The target was a DUF2470 domain-containing protein.

Target sequence: MPHIFDEAALSGVLGHMNNDHADDNLLIARAFSPLADVISSEMTSFDGAAGQWHVITADGTEDVIRVPWPGGDITERREVRREIVALYDAACARLGVTARPHD

Starting nanobody, numbered sequentially along the chain: EVQLVESGGGVVQPGGSLRLSCAASGFTFDYVMMYWYRQAAGIERELIAAITLSGTIVYVDSVKGRFTISRDNSENTMYLQMNSLRAEDTGLYYCARLDRVIGRDGRTSFYKSWGQGTLVTVSS

Predicted starting complex, target first:
């Protein structure tokens, strides 16, 4: 059973990703979605095993994709940020995009 | 009670314009994803435009450049301005709200709440 985060952790991480890192959401979805031509990605949830994104494609197909954390299962909120950064870097590598430096 | 009411449909000639409205009650737009779909006869509903949680606006390729989605949070109303209408734009137009349900296992499920639709007919 993956760790289940509380509402405060969900709200904080999802708000940050969707308001401040929408381009990262799109890169992650394009790298890891089985669907082609993803034009929108919003992070909708996460647990100890994976992040979850609602995606929309250019032809109007919708899906919810689940992308495992690169470092494996986690239980703490600070690990979520670490894994999202790792996912972003992996997405950039898969897509051939130069990753931005991290703060 | 959540309600979505579409209006503004009608008959127009190719190249014409229409403005659709989606009046919402029972919720505010501030923290929901809102959509426009359309349905031609014998076909499943297709997404045409969305406003995401972040306020980003998304259009599918078939309407990009011709349709404009917007919302007025003070009127609790979403709009679809449709320009350069074509015969293939004929159909029943729905607005929808994406709802989130967190189950007892902590997993999130999604479903849509729909309006009744407003008919758009593009014919000469």

All structures and binding outcomes described here were computed, and no experimental measurement supports them.

## Variant 1: Y35I

Tyr35, in the binder's CDR1, rested against the target's Glu62. Substituting isoleucine was predicted to improve binding, and Y35I became the running best. Ile35 only grazed Glu62, but the binder's Val60 and Phe110 gained contacts with target Asp59 and His54, respectively, while its Leu47 left target Gly60. The smaller side chain may have let the surrounding surfaces settle together.

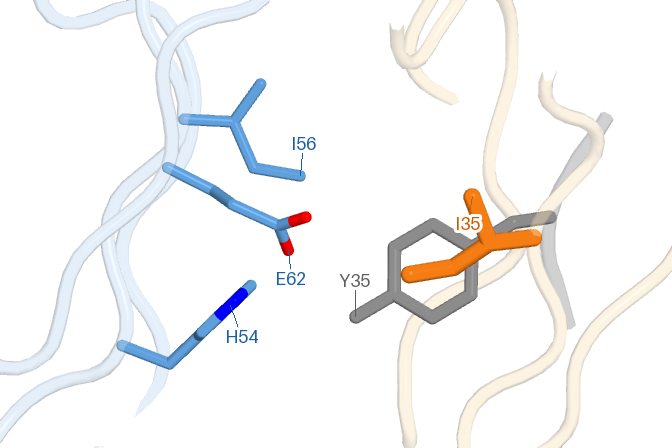
Y35I is shown with the old side chain in gray, the new one in orange, and target His54, Ile56 and Glu62 in blue. The close-ups each come from a single predicted structure, whose polar contacts are dashed; the text follows the consensus of the predictions, so the two can differ.

## Variant 2: T52H/V58Q

Two CDR2 residues changed together: Thr52, which hydrogen-bonded to target Glu42, and Val58, which lay against target Ile39, Ser40 and Ile56. The pair was computed to be highly unfavorable and was dropped. No reliable binding pose emerged. A bulky histidine or a polar glutamine beside the target's isoleucines could each have been disruptive, but their effects could not be separated.

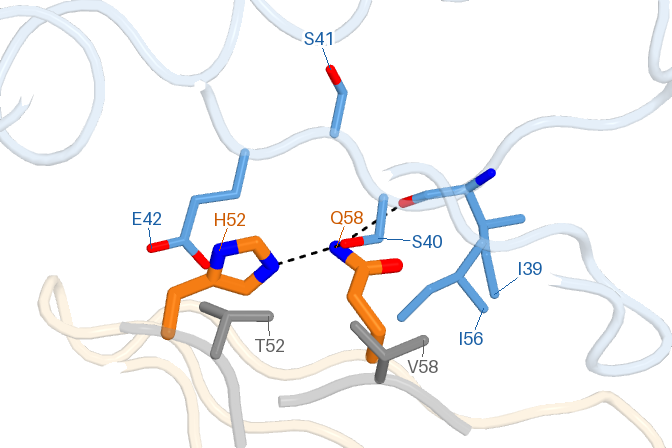
T52H/V58Q is shown with target Ile39, Ser40, Glu42 and Ile56.

## Variant 3: T52N

The binder's Thr52, packed against and hydrogen-bonded to target Glu42, was next replaced by asparagine. The modelled interaction was essentially unchanged, so the running best kept threonine. Asn52 made the same contacts with Glu42, although the neighboring binder residue, Leu53, lost its backbone hydrogen bond to that glutamate. One small polar side chain apparently stood in for another.

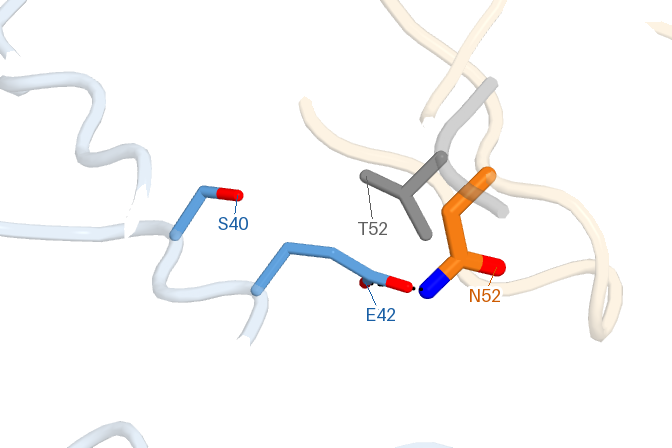
T52N appears beside target Ser40 and Glu42.

## Variant 4: T52N/L53V

T52N was now paired with valine in place of the binder's Leu53, whose backbone, like Thr52, hydrogen-bonded to target Glu42. This variant outperformed the running best in silico, and both substitutions were carried forward. Asn52 made only slight contact with Glu42, whereas Val53 packed against it and against Asn18 on a target helix. Because T52N alone had been neutral, the gain probably came from the fit of the shorter, branched valine, alone or in cooperation with asparagine.

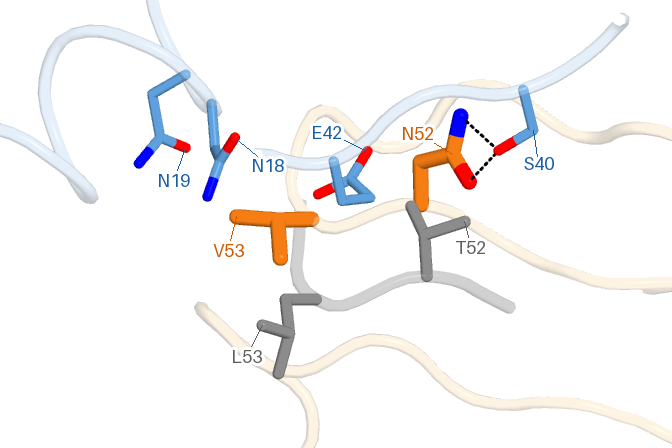
T52N/L53V is shown with target Asn18, Asn19, Ser40 and Glu42.

## Variant 5: V53L/T108A

The binder's Val53, seated against target Asn18 and Glu42, reverted to leucine, and Thr108 in CDR3, which touched target Ser45, became alanine. The predicted effect was negative, and neither substitution was kept. Ala108 still touched Ser45, but Leu53 lost valine's packing and merely brushed target Asn19. This was consistent with a preference for valine, though removing the threonine hydroxyl may also have mattered.

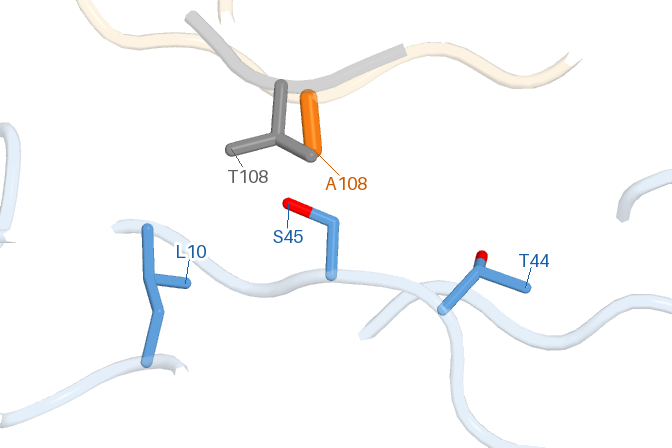
T108A is shown with target Leu10, Thr44 and Ser45.

## Variant 6: A50L/R107K

Leucine replaced Ala50 of CDR2, which scarcely reached target Ile56. Lysine replaced Arg107 of CDR3, which formed a salt bridge with target Asp47 while lying near the like charge of target Arg66. The modelled interaction became much weaker, and the running best stood. Without a dependable pose, contacts could not explain the result. Crowding by leucine and loss of arginine's salt-bridge geometry were both plausible.

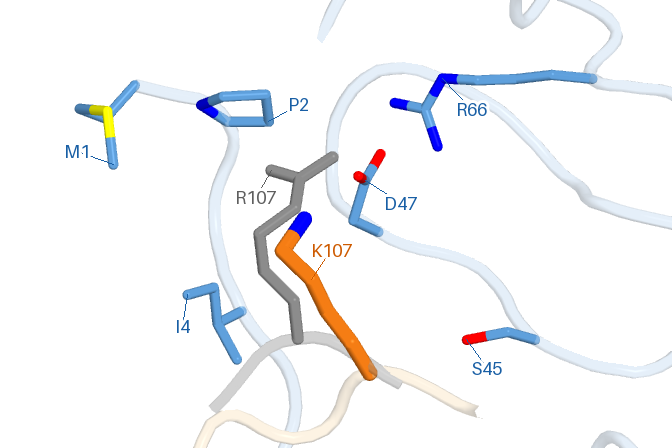
R107K is shown with target residues including Ser45, Asp47 and Arg66.

## Variant 7: F110L

Phe110 in CDR3 lay on the target's strand residues His54 and Val64. Its replacement by leucine was computed to be favorable, and F110L joined the running best. Leu110 kept those contacts and also reached target Thr44. The aromatic ring thus seemed dispensable, and a branched aliphatic side chain may have followed the surface of the strands more closely.

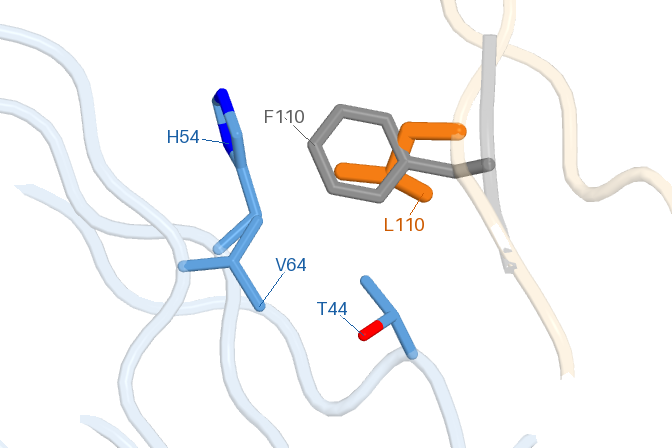
F110L appears with target Thr44, His54 and Val64.

## Variant 8: S54L

Ser54 in CDR2, lightly touching the target's helical residues Asn18, Asn19 and Ala22, was changed to leucine. The substitution was predicted to impair binding severely and was discarded. Leu54 packed against Asn19, but the binder's Val53 lost its contact with target Asn18 and its backbone hydrogen bond to target Glu42. Binder Met33 also left Glu42. The larger side chain probably pushed the loop out of position.

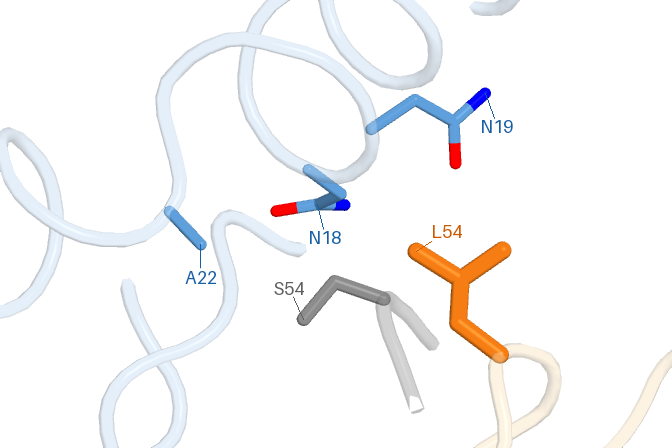
S54L is shown beside target Asn18, Asn19 and Ala22.

## Variant 9: Y59L/L98Y

Tyr59 in CDR2, in marginal contact with target Ile39, became leucine, while Leu98 in CDR3, which rested on target His54, became tyrosine. The variant underperformed in silico by a wide margin and was set aside. Leu59 only skimmed target Ala58, and Tyr98 stayed on His54. However, binder Met33 lost His54, and binder Asn52 and Val53 lost interactions with target Glu42. The larger ring at position 98 may have displaced its neighbors, but Y59L could equally have contributed.

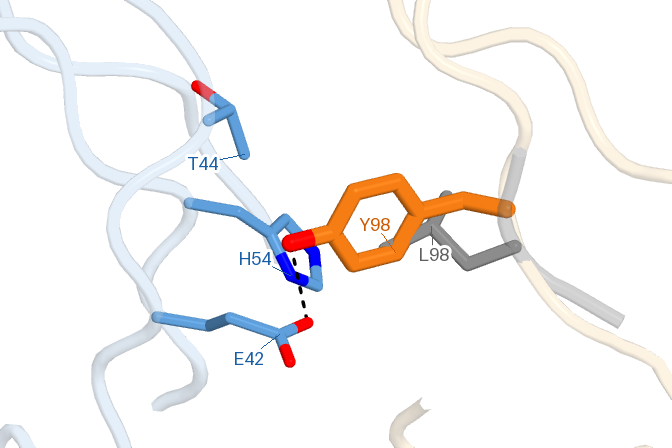
L98Y is shown with target Glu42, Thr44 and His54.

## Variant 10: I35Y

The binder's Ile35, at the edge of contact with target Glu62, was returned to tyrosine. The modelled interaction got weaker, so isoleucine stayed. Tyr35 now packed against target His54 and hydrogen-bonded to it, but binder Met33 lost that histidine, and the hold of binder Asn52 and Val53 on target Glu42 loosened. The new hydrogen bond apparently did not repay the disturbance around it.

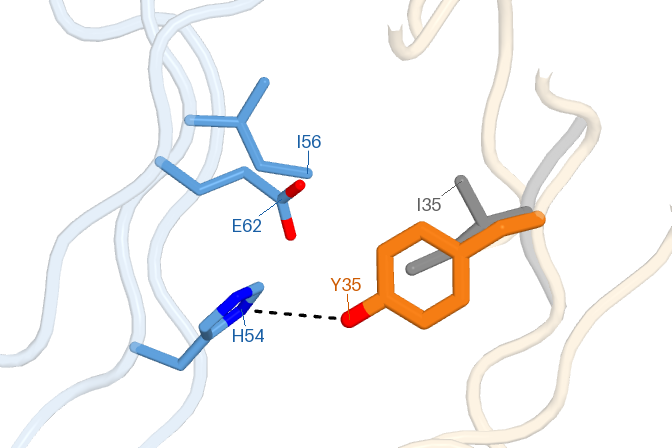
I35Y appears with target His54, Ile56 and Glu62.

## Variant 11: I35R

Arginine was then tried in place of the binder's Ile35, which only just reached the acidic target residue Glu62. The predicted effect was strongly negative, and the running best was retained. Arg35 did form a salt bridge with Glu62 and a hydrogen bond with target His54. Yet binder Met33 again lost His54, and binder Val53 lost target Asn18. As with tyrosine, a large polar group seemed to cost more in packing, and perhaps in desolvation, than its bonds returned.

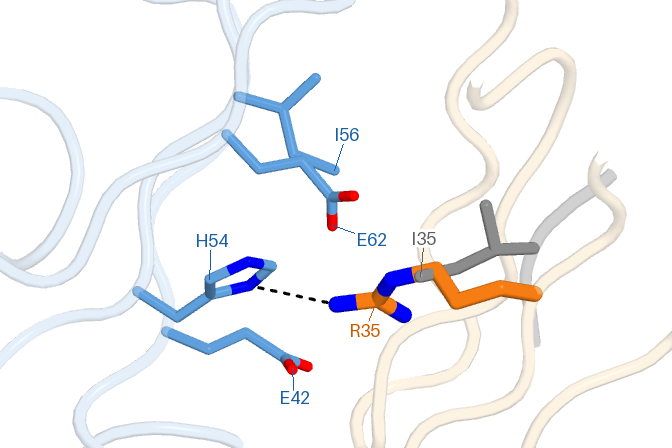
I35R is shown with target Glu42, His54, Ile56 and Glu62.

## Variant 12: N52T

In the running best, Asn52 packed against target Glu42 and hydrogen-bonded to it. Restoring threonine was computed to be unfavorable, and asparagine was kept. Thr52 touched Glu42 without the hydrogen bond, and binder Met33 lost contact with that glutamate. Since threonine and asparagine had been interchangeable in variant 3, the preference probably depended on later substitutions, perhaps the adjacent Val53.

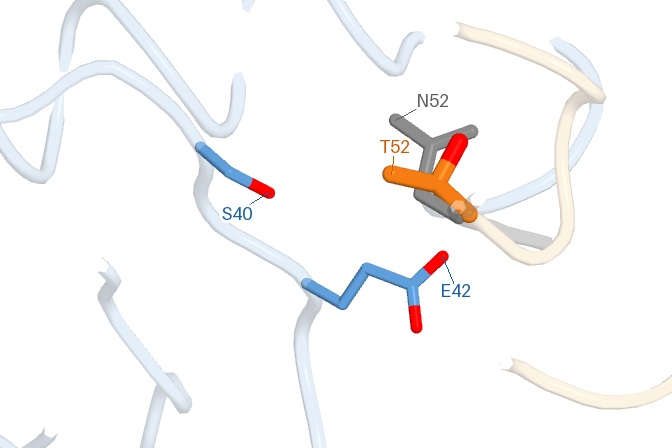
N52T is shown beside target Ser40 and Glu42.

## Variant 13: R100I

Arg100 in CDR3, which leaned on Leu14 of a target helix, was replaced by isoleucine. This was predicted to improve binding, and R100I entered the running best. Ile100 packed against target Thr44. Elsewhere in the loop, Ile102 gained contact with target Ser11, while Thr108 reached target Leu10 and hydrogen-bonded to the backbone of Thr44. Exchanging a long, charged side chain for a compact nonpolar one likely let CDR3 sit closer.

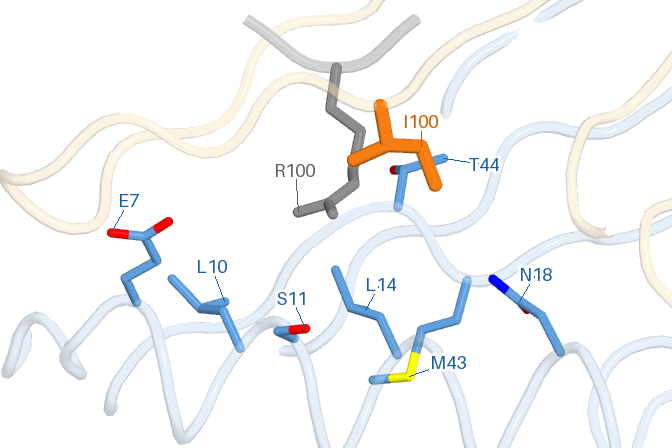
R100I is shown with target residues including Leu10, Ser11, Leu14 and Thr44.

## Variant 14: I102E

Glutamate took the place of the binder's Ile102, which nestled against Glu7, Leu10 and Ser11 on the target helix. The modelled interaction became far weaker, and the substitution was rejected. Glu102 lost that packing and lay near the like charge of Glu7, while binder Thr108 lost target Leu10 and its hydrogen bond to target Thr44. Charge repulsion probably compounded the loss of nonpolar contact.

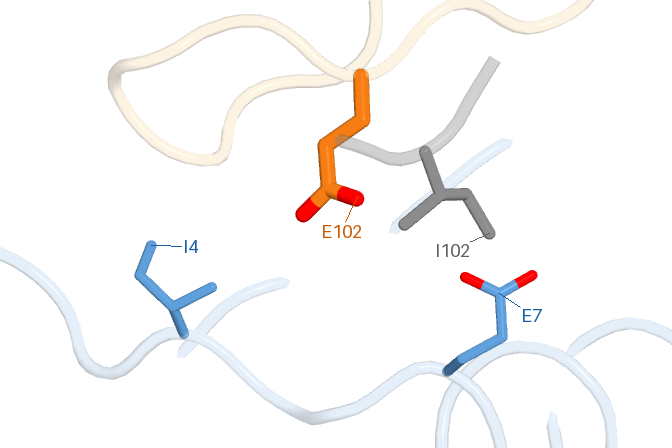
I102E is shown near target Ile4 and Glu7, with the old binder overlaid on the new pose.

## Variant 15: I102G

Glycine at binder position 102 removed the side chain that had touched target Glu7, Leu10 and Ser11. The variant underperformed badly in silico, leaving Ile102 in place. Gly102 made no lasting contact with the target, and binder Thr108 again lost Leu10. With no charge introduced, the result suggested that isoleucine's packing mattered in itself, although glycine may also have made the loop more flexible.

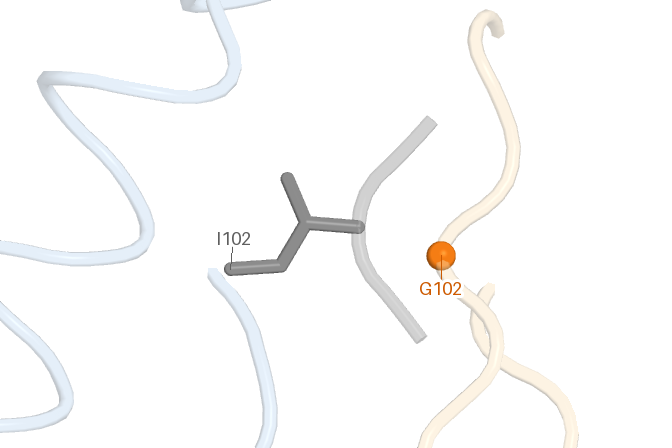
I102G is shown with the old binder overlaid on the new pose and no target residue near enough to draw.

## Variant 16: I100L/I102K

The binder's Ile100, resting on target Thr44, became leucine, and its Ile102, against target Glu7, Leu10 and Ser11, became lysine. Together they were predicted to impair binding greatly and were not adopted. Leu100 still packed against Thr44, but Lys102 only grazed target Leu10 and Ser45 and formed no salt bridge with Glu7. The other substitutions at position 102 made lysine the likelier cause, although I100L was never tested alone.

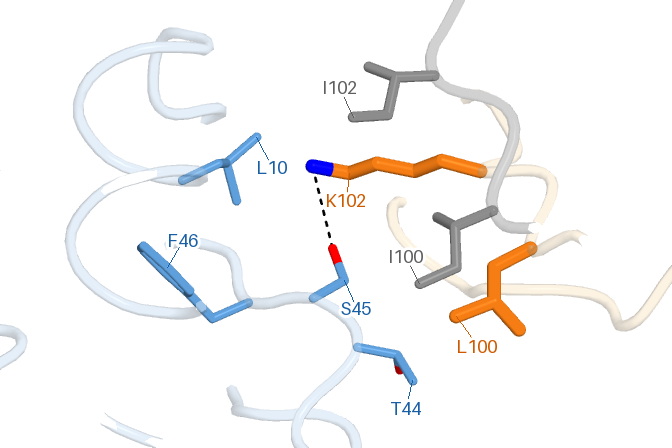
I100L/I102K is shown with target Leu10, Thr44, Ser45 and Phe46, with the old binder overlaid on the new pose.

## What the predictions favored

The best design overall was variant 13, which carried Y35I/T52N/L53V/R100I/F110L. It far outperformed the starting nanobody in silico, and its interface was predicted with confidence.

Final sequence: EVQLVESGGGVVQPGGSLRLSCAASGFTFDYVMMIWYRQAAGIERELIAAINVSGTIVYVDSVKGRFTISRDNSENTMYLQMNSLRAEDTGLYYCARLDIVIGRDGRTSLYKSWGQGTLVTVSS

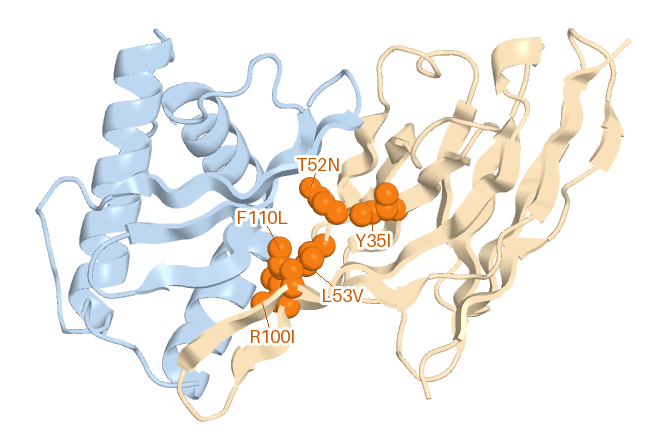
The final complex is shown with the target in pale blue, the binder in pale orange, and the side chains that differ from the start as orange spheres.

The predictions favored medium-sized aliphatic side chains over the target's strands. The binder's Met33, Leu98, Ile100 and Leu110 covered the area around target Thr44 and His54, its Leu47 and Val58 met target Ile56 and Ile39, and its Ile35 seemed to leave room for this packing. Against the target's helical residues, the preferred binder residues were the branched, nonpolar Val53 and Ile102.

Polar contacts completed the modelled interface. Binder Tyr37 and Lys112 engaged target Glu62, and the backbone of binder Asp61 bonded to that of target Ala58, although these positions were never varied. Binder Thr108 hydrogen-bonded to target Thr44 and Ser45. Small polar residues, Asn52 and Ser54, suited the CDR2 segment whose backbone bonded to target Glu42.

The predictions disfavored large polar side chains at binder position 35, leucine at 54, arginine at 100, and charge or glycine at 102. They also argued against adding a hydrogen bond or salt bridge at the expense of neighboring packing.